# Editing a minibinder against an ArsR-family regulator

The target is an ArsR-family transcriptional regulator from Hyphomicrobiales, possibly a single domain of it.

Target sequence: MSPLESSRQAPADAALLFAALGDTTRLEIVSRLADGRPRSIAQLTEGLALTRQGVAKHLTVLERAGVVASRRVGREHRFAVRPEAIVTARRYLDRVSEQWDDALWRLKSFVEV

Starting binder sequence: MSEDERDLAELEEIKDRLKELVRRFHESGNDAPILVEIVRESMEFRSKFRRLVVRKIARRAAS

Modelled complex:
Amino acid sequence: MSPLESSRQAPADAALLFAALGDTTRLEIVSRLADGRPRSIAQLTEGLALTRQGVAKHLTVLERAGVVASRRVGREHRFAVRPEAIVTARRYLDRVSEQWDDALWRLKSFVEV
Amino acid sequence: MSEDERDLAELEEIKDRLKELVRRFHESGNDAPILVEIVRESMEFRSKFRRLVVRKIARRAAS
């Protein structure tokens, strides 16, 4: 069973979610959706140096990672941030927020040797 | 101030901002714009972290 088959109805794994957000273009797209209003590909493409096809490809990555969901409104698809993705991110940040001190301490030790 | 010392200080500052953003994220009830800021700062942290590691490895190879 592949990890991709499990994402159809499940919340995104946090690692996959943050990997999907770790692209400058995808983060900009999500920023445009952060107010909670659903937007079409045409609306999301305005002012980006990308075609609608390019934006659609990014939205596919975000949707597969569980960050956004689409629904039909008339004859167009609109996209919005999934609330479940935000909850998944919060749980992950709860687990790892203390690890940043440890990571930096290890880096200081590595640099000083 | 050495380049390593400067970069370590900047990483400490980013870490402190990340911890504050996570605190605000929780207080806001999972506000999505704050999550976007956390990701943006995390990307900067990882980039600077990697650069410092790569530079240290290169300096060890040169000595």

All structures and outcomes here are computed predictions about the binding interface, not measurements.

## Candidate 1

Leu35Gly and Ile38Glu alter the binder's second helix, where Leu35 rests on target Phe18 and Ala89, and Ile38 on target Leu93. Is predicted binding improved or worsened relative to the baseline, the best design so far?

Result: Greatly worsened, with no reliable bound arrangement. Removing one side chain and charging another probably disrupts a hydrophobic patch, though neither edit is tested alone.

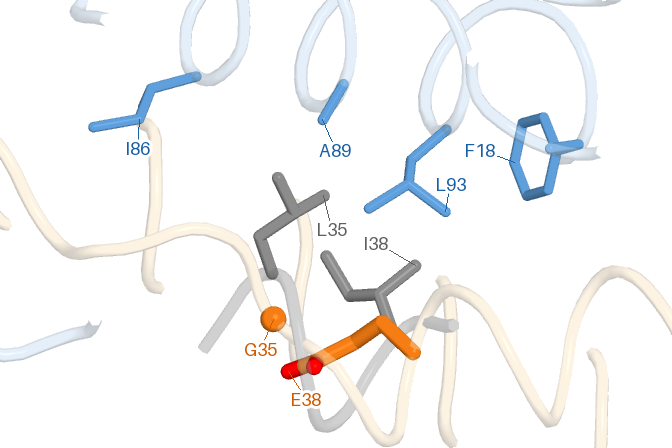
Leu35Gly and Ile38Glu near target Phe18, Ala89 and Leu93, with old side chains gray, new ones orange and target residues blue. Throughout, dashed lines are the polar contacts of just the one model drawn; the discussion ignores those that don't recur across predictions.

## Candidate 2

Phe25Asp replaces a first-helix ring lying against target Ile86, Arg90 and Leu93. Lys56Ile replaces a second-helix lysine that touches target Phe110 and Val111 and hydrogen-bonds to the latter's backbone. Predicted gain, loss or wash?

Result: Loss. Asp25 forms a salt bridge and backbone hydrogen bond with Arg90, while Ile56 keeps only Phe110. The polar bonds may not repay the lost nonpolar packing, but the edits' effects cannot be separated.

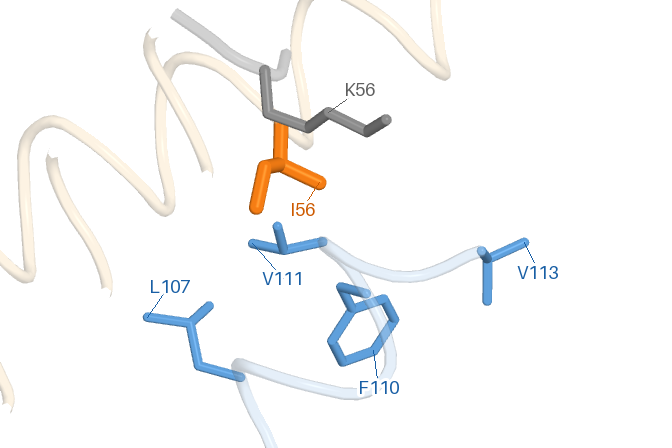
Lys56Ile beside target Phe110 and Val111.

## Candidate 3

Consider Phe25Leu, His26Asn and Leu52Ala. Phe25 covers target Ile86, Arg90 and Leu93; His26 touches target Arg90 and hydrogen-bonds to Asp94; Leu52 meets target Leu107 and Val111. Do the edits raise, lower or preserve predicted binding?

Result: They preserve it, so the baseline stays. Leu25 retains only Arg90, Asn26 reproduces the histidine's contacts, and Ala52 just grazes Leu107. Binder Leu35 picks up target Ile86, perhaps offsetting some lost packing.

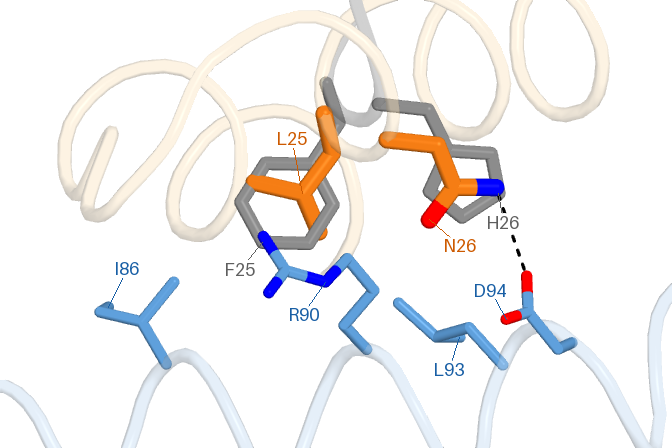
Phe25Leu and His26Asn near target Ile86, Arg90, Leu93 and Asp94.

## Candidate 4

Leu18Phe, Val22Ala and Val36Asn come together. Binder Leu18 and Val22 lean on target Trp100, Val22 also reaches target Leu93, and Val36 meets target Leu27 and Ser31. Is the expected effect beneficial, detrimental or neutral?

Result: Strongly detrimental, and the binder cannot be placed with confidence. Shrinking one valine and making the other polar may weaken both helices' hold at once.

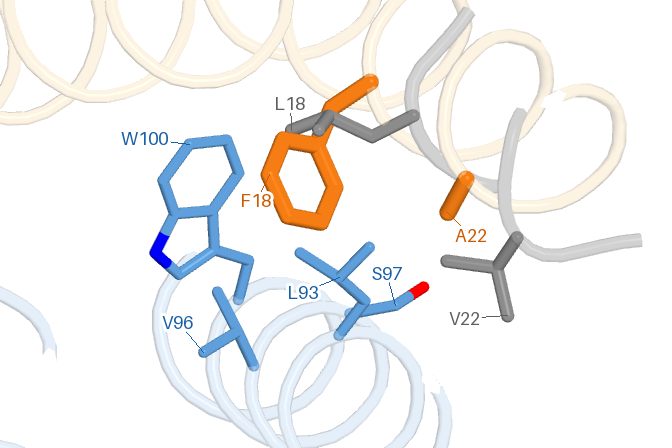
Leu18Phe and Val22Ala near target Leu93 and Trp100.

## Candidate 5

Glu12Asp, Leu18Met and Lys19Val edit the first helix. Glu12 touches target Leu104 and pairs with Lys108, Leu18 sits on target Trp100, and Lys19 pairs with target Asp101. Is the binder predicted to attach better?

Result: No, about as before. Both salt bridges disappear, but Asp12 still touches Leu104, and Met18 and Val19 both meet Trp100. Binder Arg40 gains a bridge to target Glu28. The lost pairs seem dispensable or compensated.

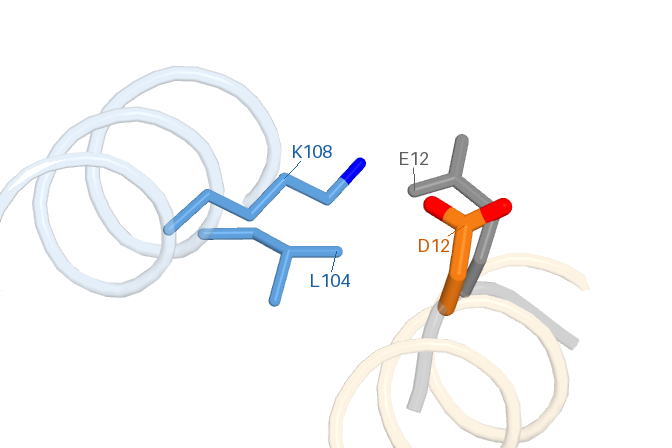
Glu12Asp beside target Leu104 and Lys108.

## Candidate 6

Lys19Asn removes the charge paired with target Asp101, and Ile57Val trims a side chain resting on target Phe110. Is the modelled association less stable?

Result: No, stability is about the same. Asn19 hydrogen-bonds to Asp101 and Val57 still reaches Phe110, so each apparently does enough of its predecessor's job.

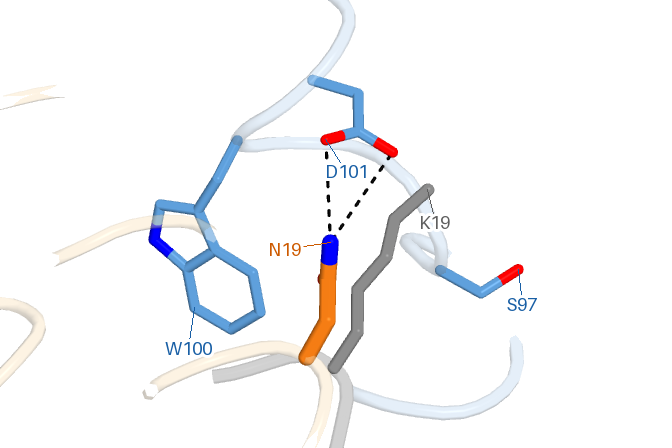
Lys19Asn near target Asp101.

## Candidate 7

Asp4Leu, Leu8Ile and Lys56Arg all change neighbors of target Val111. Leu8 also touches target Leu107 and Lys108, while Lys56 touches target Phe110 and bonds to Val111's backbone. Is this a predicted improvement or regression?

Result: Neither; it performs on par. Leu4 keeps Val111, Ile8 keeps only Lys108, and Arg56 only Phe110. This end of the interface seems to tolerate thinner contact.

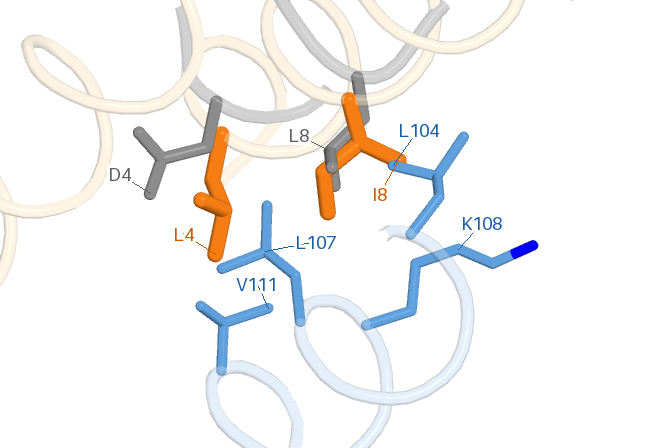
Leu8Ile and Asp4Leu near target Leu107, Lys108 and Val111.

## Candidate 8

Phe25Met puts a flexible chain in place of the ring on target Ile86, Arg90 and Leu93. Is the computed outcome a gain, loss or wash?

Result: Wash. Met25 touches only Arg90, as leucine did. Small contacts appear elsewhere, and the ring's wider reach seems unnecessary.

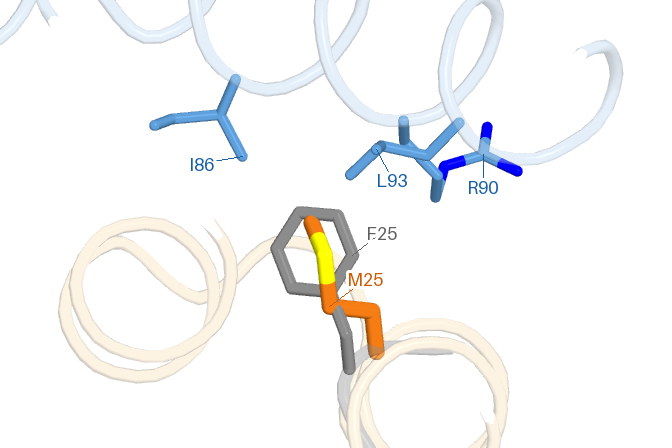
Phe25Met near target Ile86, Arg90 and Leu93.

## Candidate 9

Consider Val36Ala, early in the second helix, where valine nestles against target Leu27 and Ser31. Does it raise, lower or preserve expected binding?

Result: It lowers it. Ala36 keeps Leu27 but loses Ser31. Valine's branched side chain probably fills this spot better, which also fits the poor showing of the candidate containing Val36Asn.

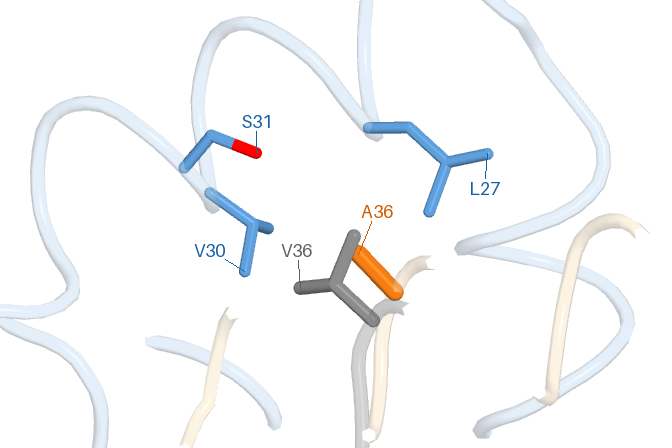
Val36Ala beside target Leu27 and Ser31.

## Candidate 10

Leu18Phe, now alone, enlarges a residue resting on target Trp100. Which label fits the prediction: beneficial, detrimental or neutral?

Result: Neutral. Phe18 on the binder keeps Trp100 and adds target Val96 and Ser97, but binder Val22 loses Trp100, suggesting a trade. This edit by itself does not account for candidate 4.

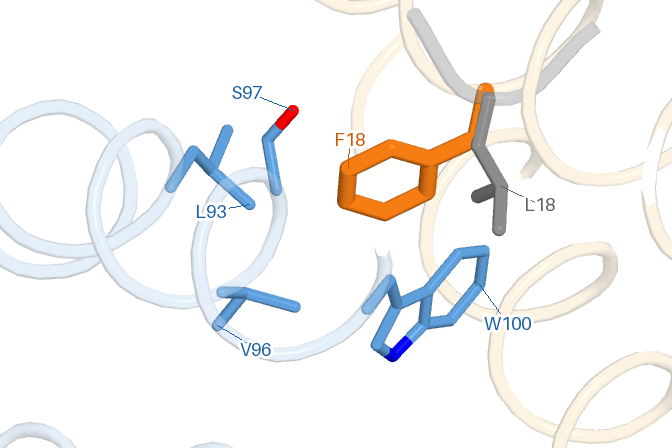
Leu18Phe near target Val96, Ser97 and Trp100.

## Candidate 11

Phe25Ile brings a branched side chain to the ring's site on target Ile86, Arg90 and Leu93. Does the modelled binder attach better?

Result: No, about as before. Ile25 holds only Arg90. Leucine, methionine and isoleucine have all been tolerated, so nonpolar character may matter more here than shape.

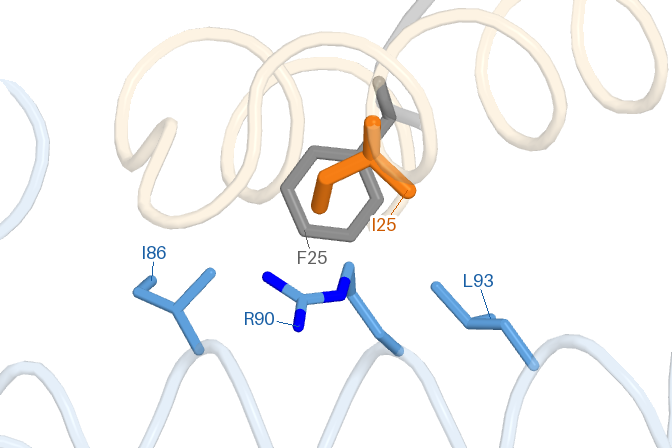
Phe25Ile near target Ile86, Arg90 and Leu93.

## Candidate 12

Lys56Thr shortens the residue that touches target Phe110 and Val111 and bonds to Val111's backbone. Is the association predicted to become less stable?

Result: No, it becomes more stable, and this is the new baseline. Thr56 touches only Phe110, as isoleucine and arginine did. Binder Arg40 pairs with target Glu28 and binder Met43 meets target Asp23, but both contacts also arose in neutral candidates. The contacts leave the gain unexplained.

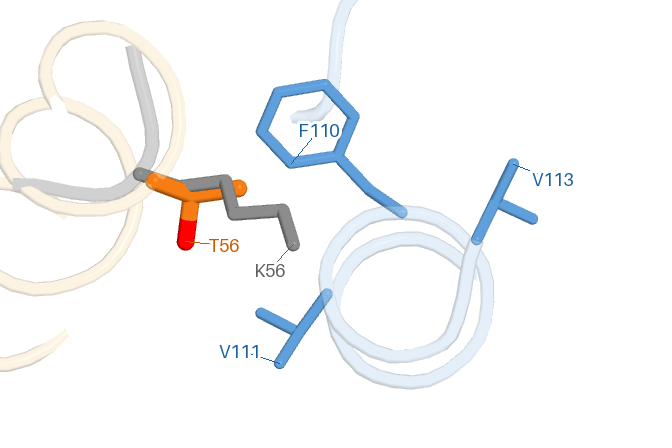
Lys56Thr beside target Phe110 and Val111.

## Candidate 13

Val22Arg introduces a long, charged side chain where the baseline's valine touches target Trp100. Predicted improvement or regression?

Result: A regression. Arg22 forms a salt bridge with target Asp94 and touches Ser97, but leaves Trp100. A compact nonpolar residue probably suits the space beside that ring better.

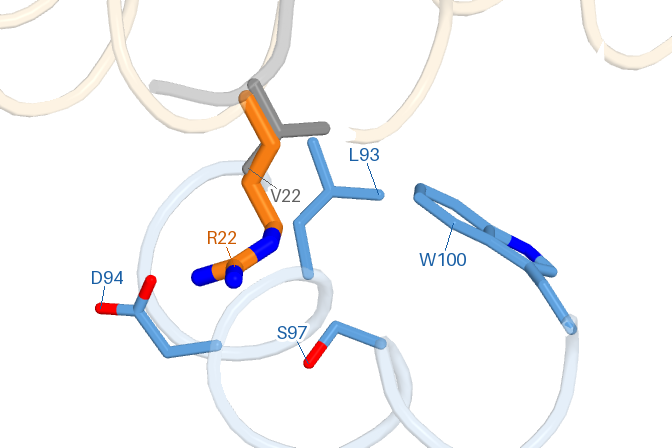
Val22Arg near target Asp94, Ser97 and Trp100.

## Candidate 14

His26Asn is paired with Ser42Gln. In this baseline, His26 touches and hydrogen-bonds to target Arg90, while second-helix Ser42 only brushes target Trp100. Expected gain, loss or wash?

Result: Gain, and both edits join Lys56Thr in the baseline. Asn26 hydrogen-bonds to target Arg90 and Asp94, and Gln42 lightly contacts target Phe18, Leu93 and Trp100. The richer polar network may help, but His26Asn also appeared in neutral candidate 3, and neither edit is isolated.

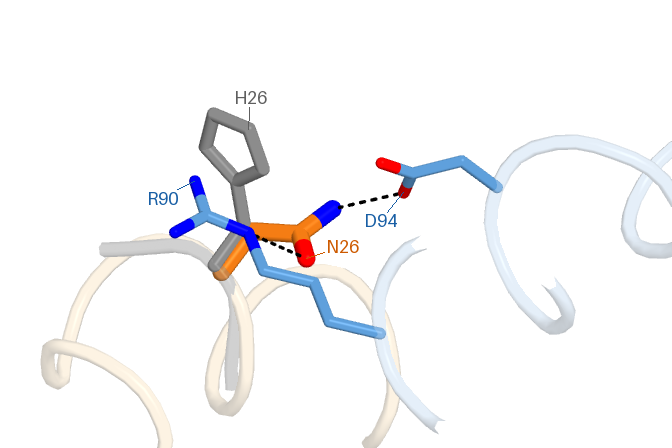
His26Asn beside target Arg90 and Asp94.

## Candidate 15

Consider Val22Arg on the updated baseline, where Val22 touches target Leu93 and Trp100. Does it raise, lower or preserve modelled binding?

Result: It lowers it. This time Arg22 keeps both contacts while adding Ser97 and the Asp94 bridge, so losing Trp100 cannot be the whole explanation. Fitting a bulky charge among nonpolar groups may be costly in both settings.

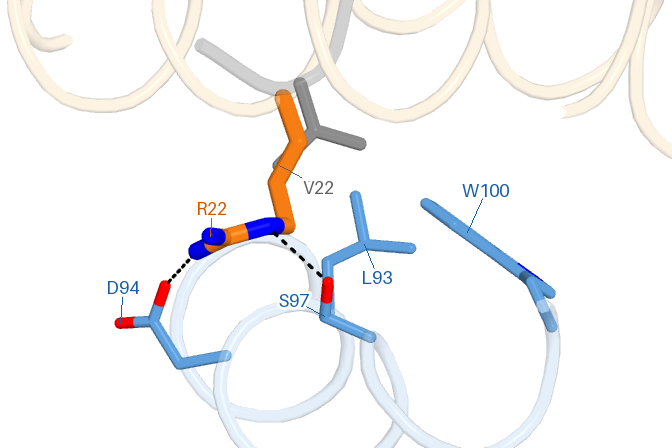
Val22Arg near target Leu93, Asp94, Ser97 and Trp100.

## Candidate 16

Leu11Lys, Leu35Ile and Gln42Tyr come together. Leu11 rests on target Leu104, Leu35 on target Phe18 and Ala89, and Gln42 skims target Phe18, Leu93 and Trp100. Is the predicted effect beneficial, detrimental or neutral?

Result: Strongly detrimental, with no trustworthy complex to inspect. A charge against Leu104, altered branching at position 35 or crowding by tyrosine could each contribute.

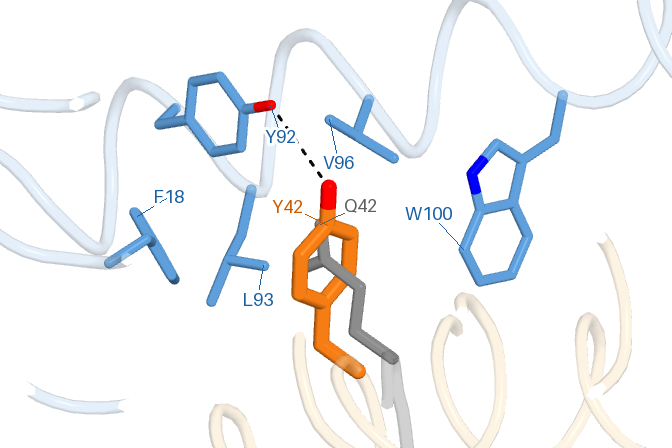
Gln42Tyr near target Phe18, Leu93 and Trp100.

## Candidate 17

Lys19His, Phe49Thr and Leu52Val span both helices. Lys19 touches and forms a salt bridge with target Asp101, Phe49 lies on target Ala103 and Leu107, and Leu52 on target Leu107 and Val111. Is the binder expected to attach better?

Result: Yes, it attaches better, and all three edits are kept. His19 hydrogen-bonds to Asp101 and touches target Ser97, while Thr49 and Val52 keep only Leu107. Binder Phe45 now reaches target Trp100, and binder Val53 reaches target Phe110. Smaller side chains may let the second helix settle closer, though no single edit can be credited.

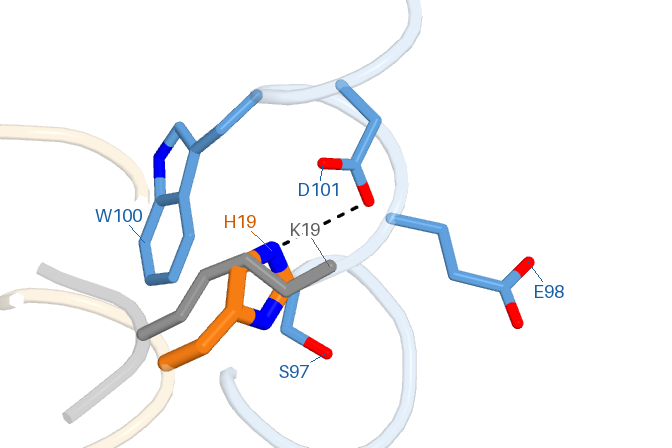
Lys19His near target Ser97 and Asp101.

## What this target wants from a binder

Candidate 17 is the best design, carrying Lys19His, His26Asn, Ser42Gln, Phe49Thr, Leu52Val and Lys56Thr. Its interface is confidently modelled, and its predicted binding is far better than the starting design's.

Final binder sequence: MSEDERDLAELEEIKDRLHELVRRFNESGNDAPILVEIVREQMEFRSKTRRVVVRTIARRAAS

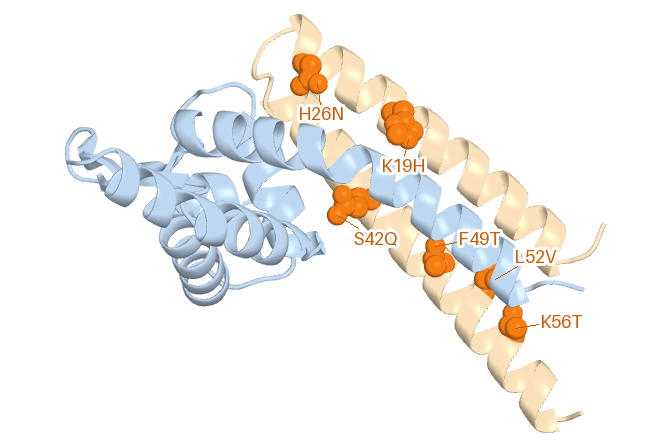
The final complex, with the target pale blue, the binder pale orange and side chains that differ from the start as orange spheres.

The predictions favor nonpolar contact along both binder helices. Valine suits position 22, beside target Trp100, and position 36, against target Leu27 and Ser31. Positions 18 and 25 accept several sizeable hydrophobic side chains. Leu11, Leu35 and Ile38 look worth keeping, although they were changed only in combinations. Binder Val39, on target Phe18, Leu21 and Leu27, and Lys15, paired with target Asp101, also carry the interface but were never varied.

Facing target Arg90, Asp94 and Asp101, the predictions favor designs with hydrogen-bonding side chains, Asn26 and His19, alongside Gln42 near target Trp100. Along target Leu107 and Phe110, they favor compact residues at binder positions 49, 52 and 56, with only Thr56 shown to help alone.

They argue against arginine at 22, alanine at 36, and combinations that strip or charge the hydrophobic face. A new salt bridge is no guarantee of better predicted binding.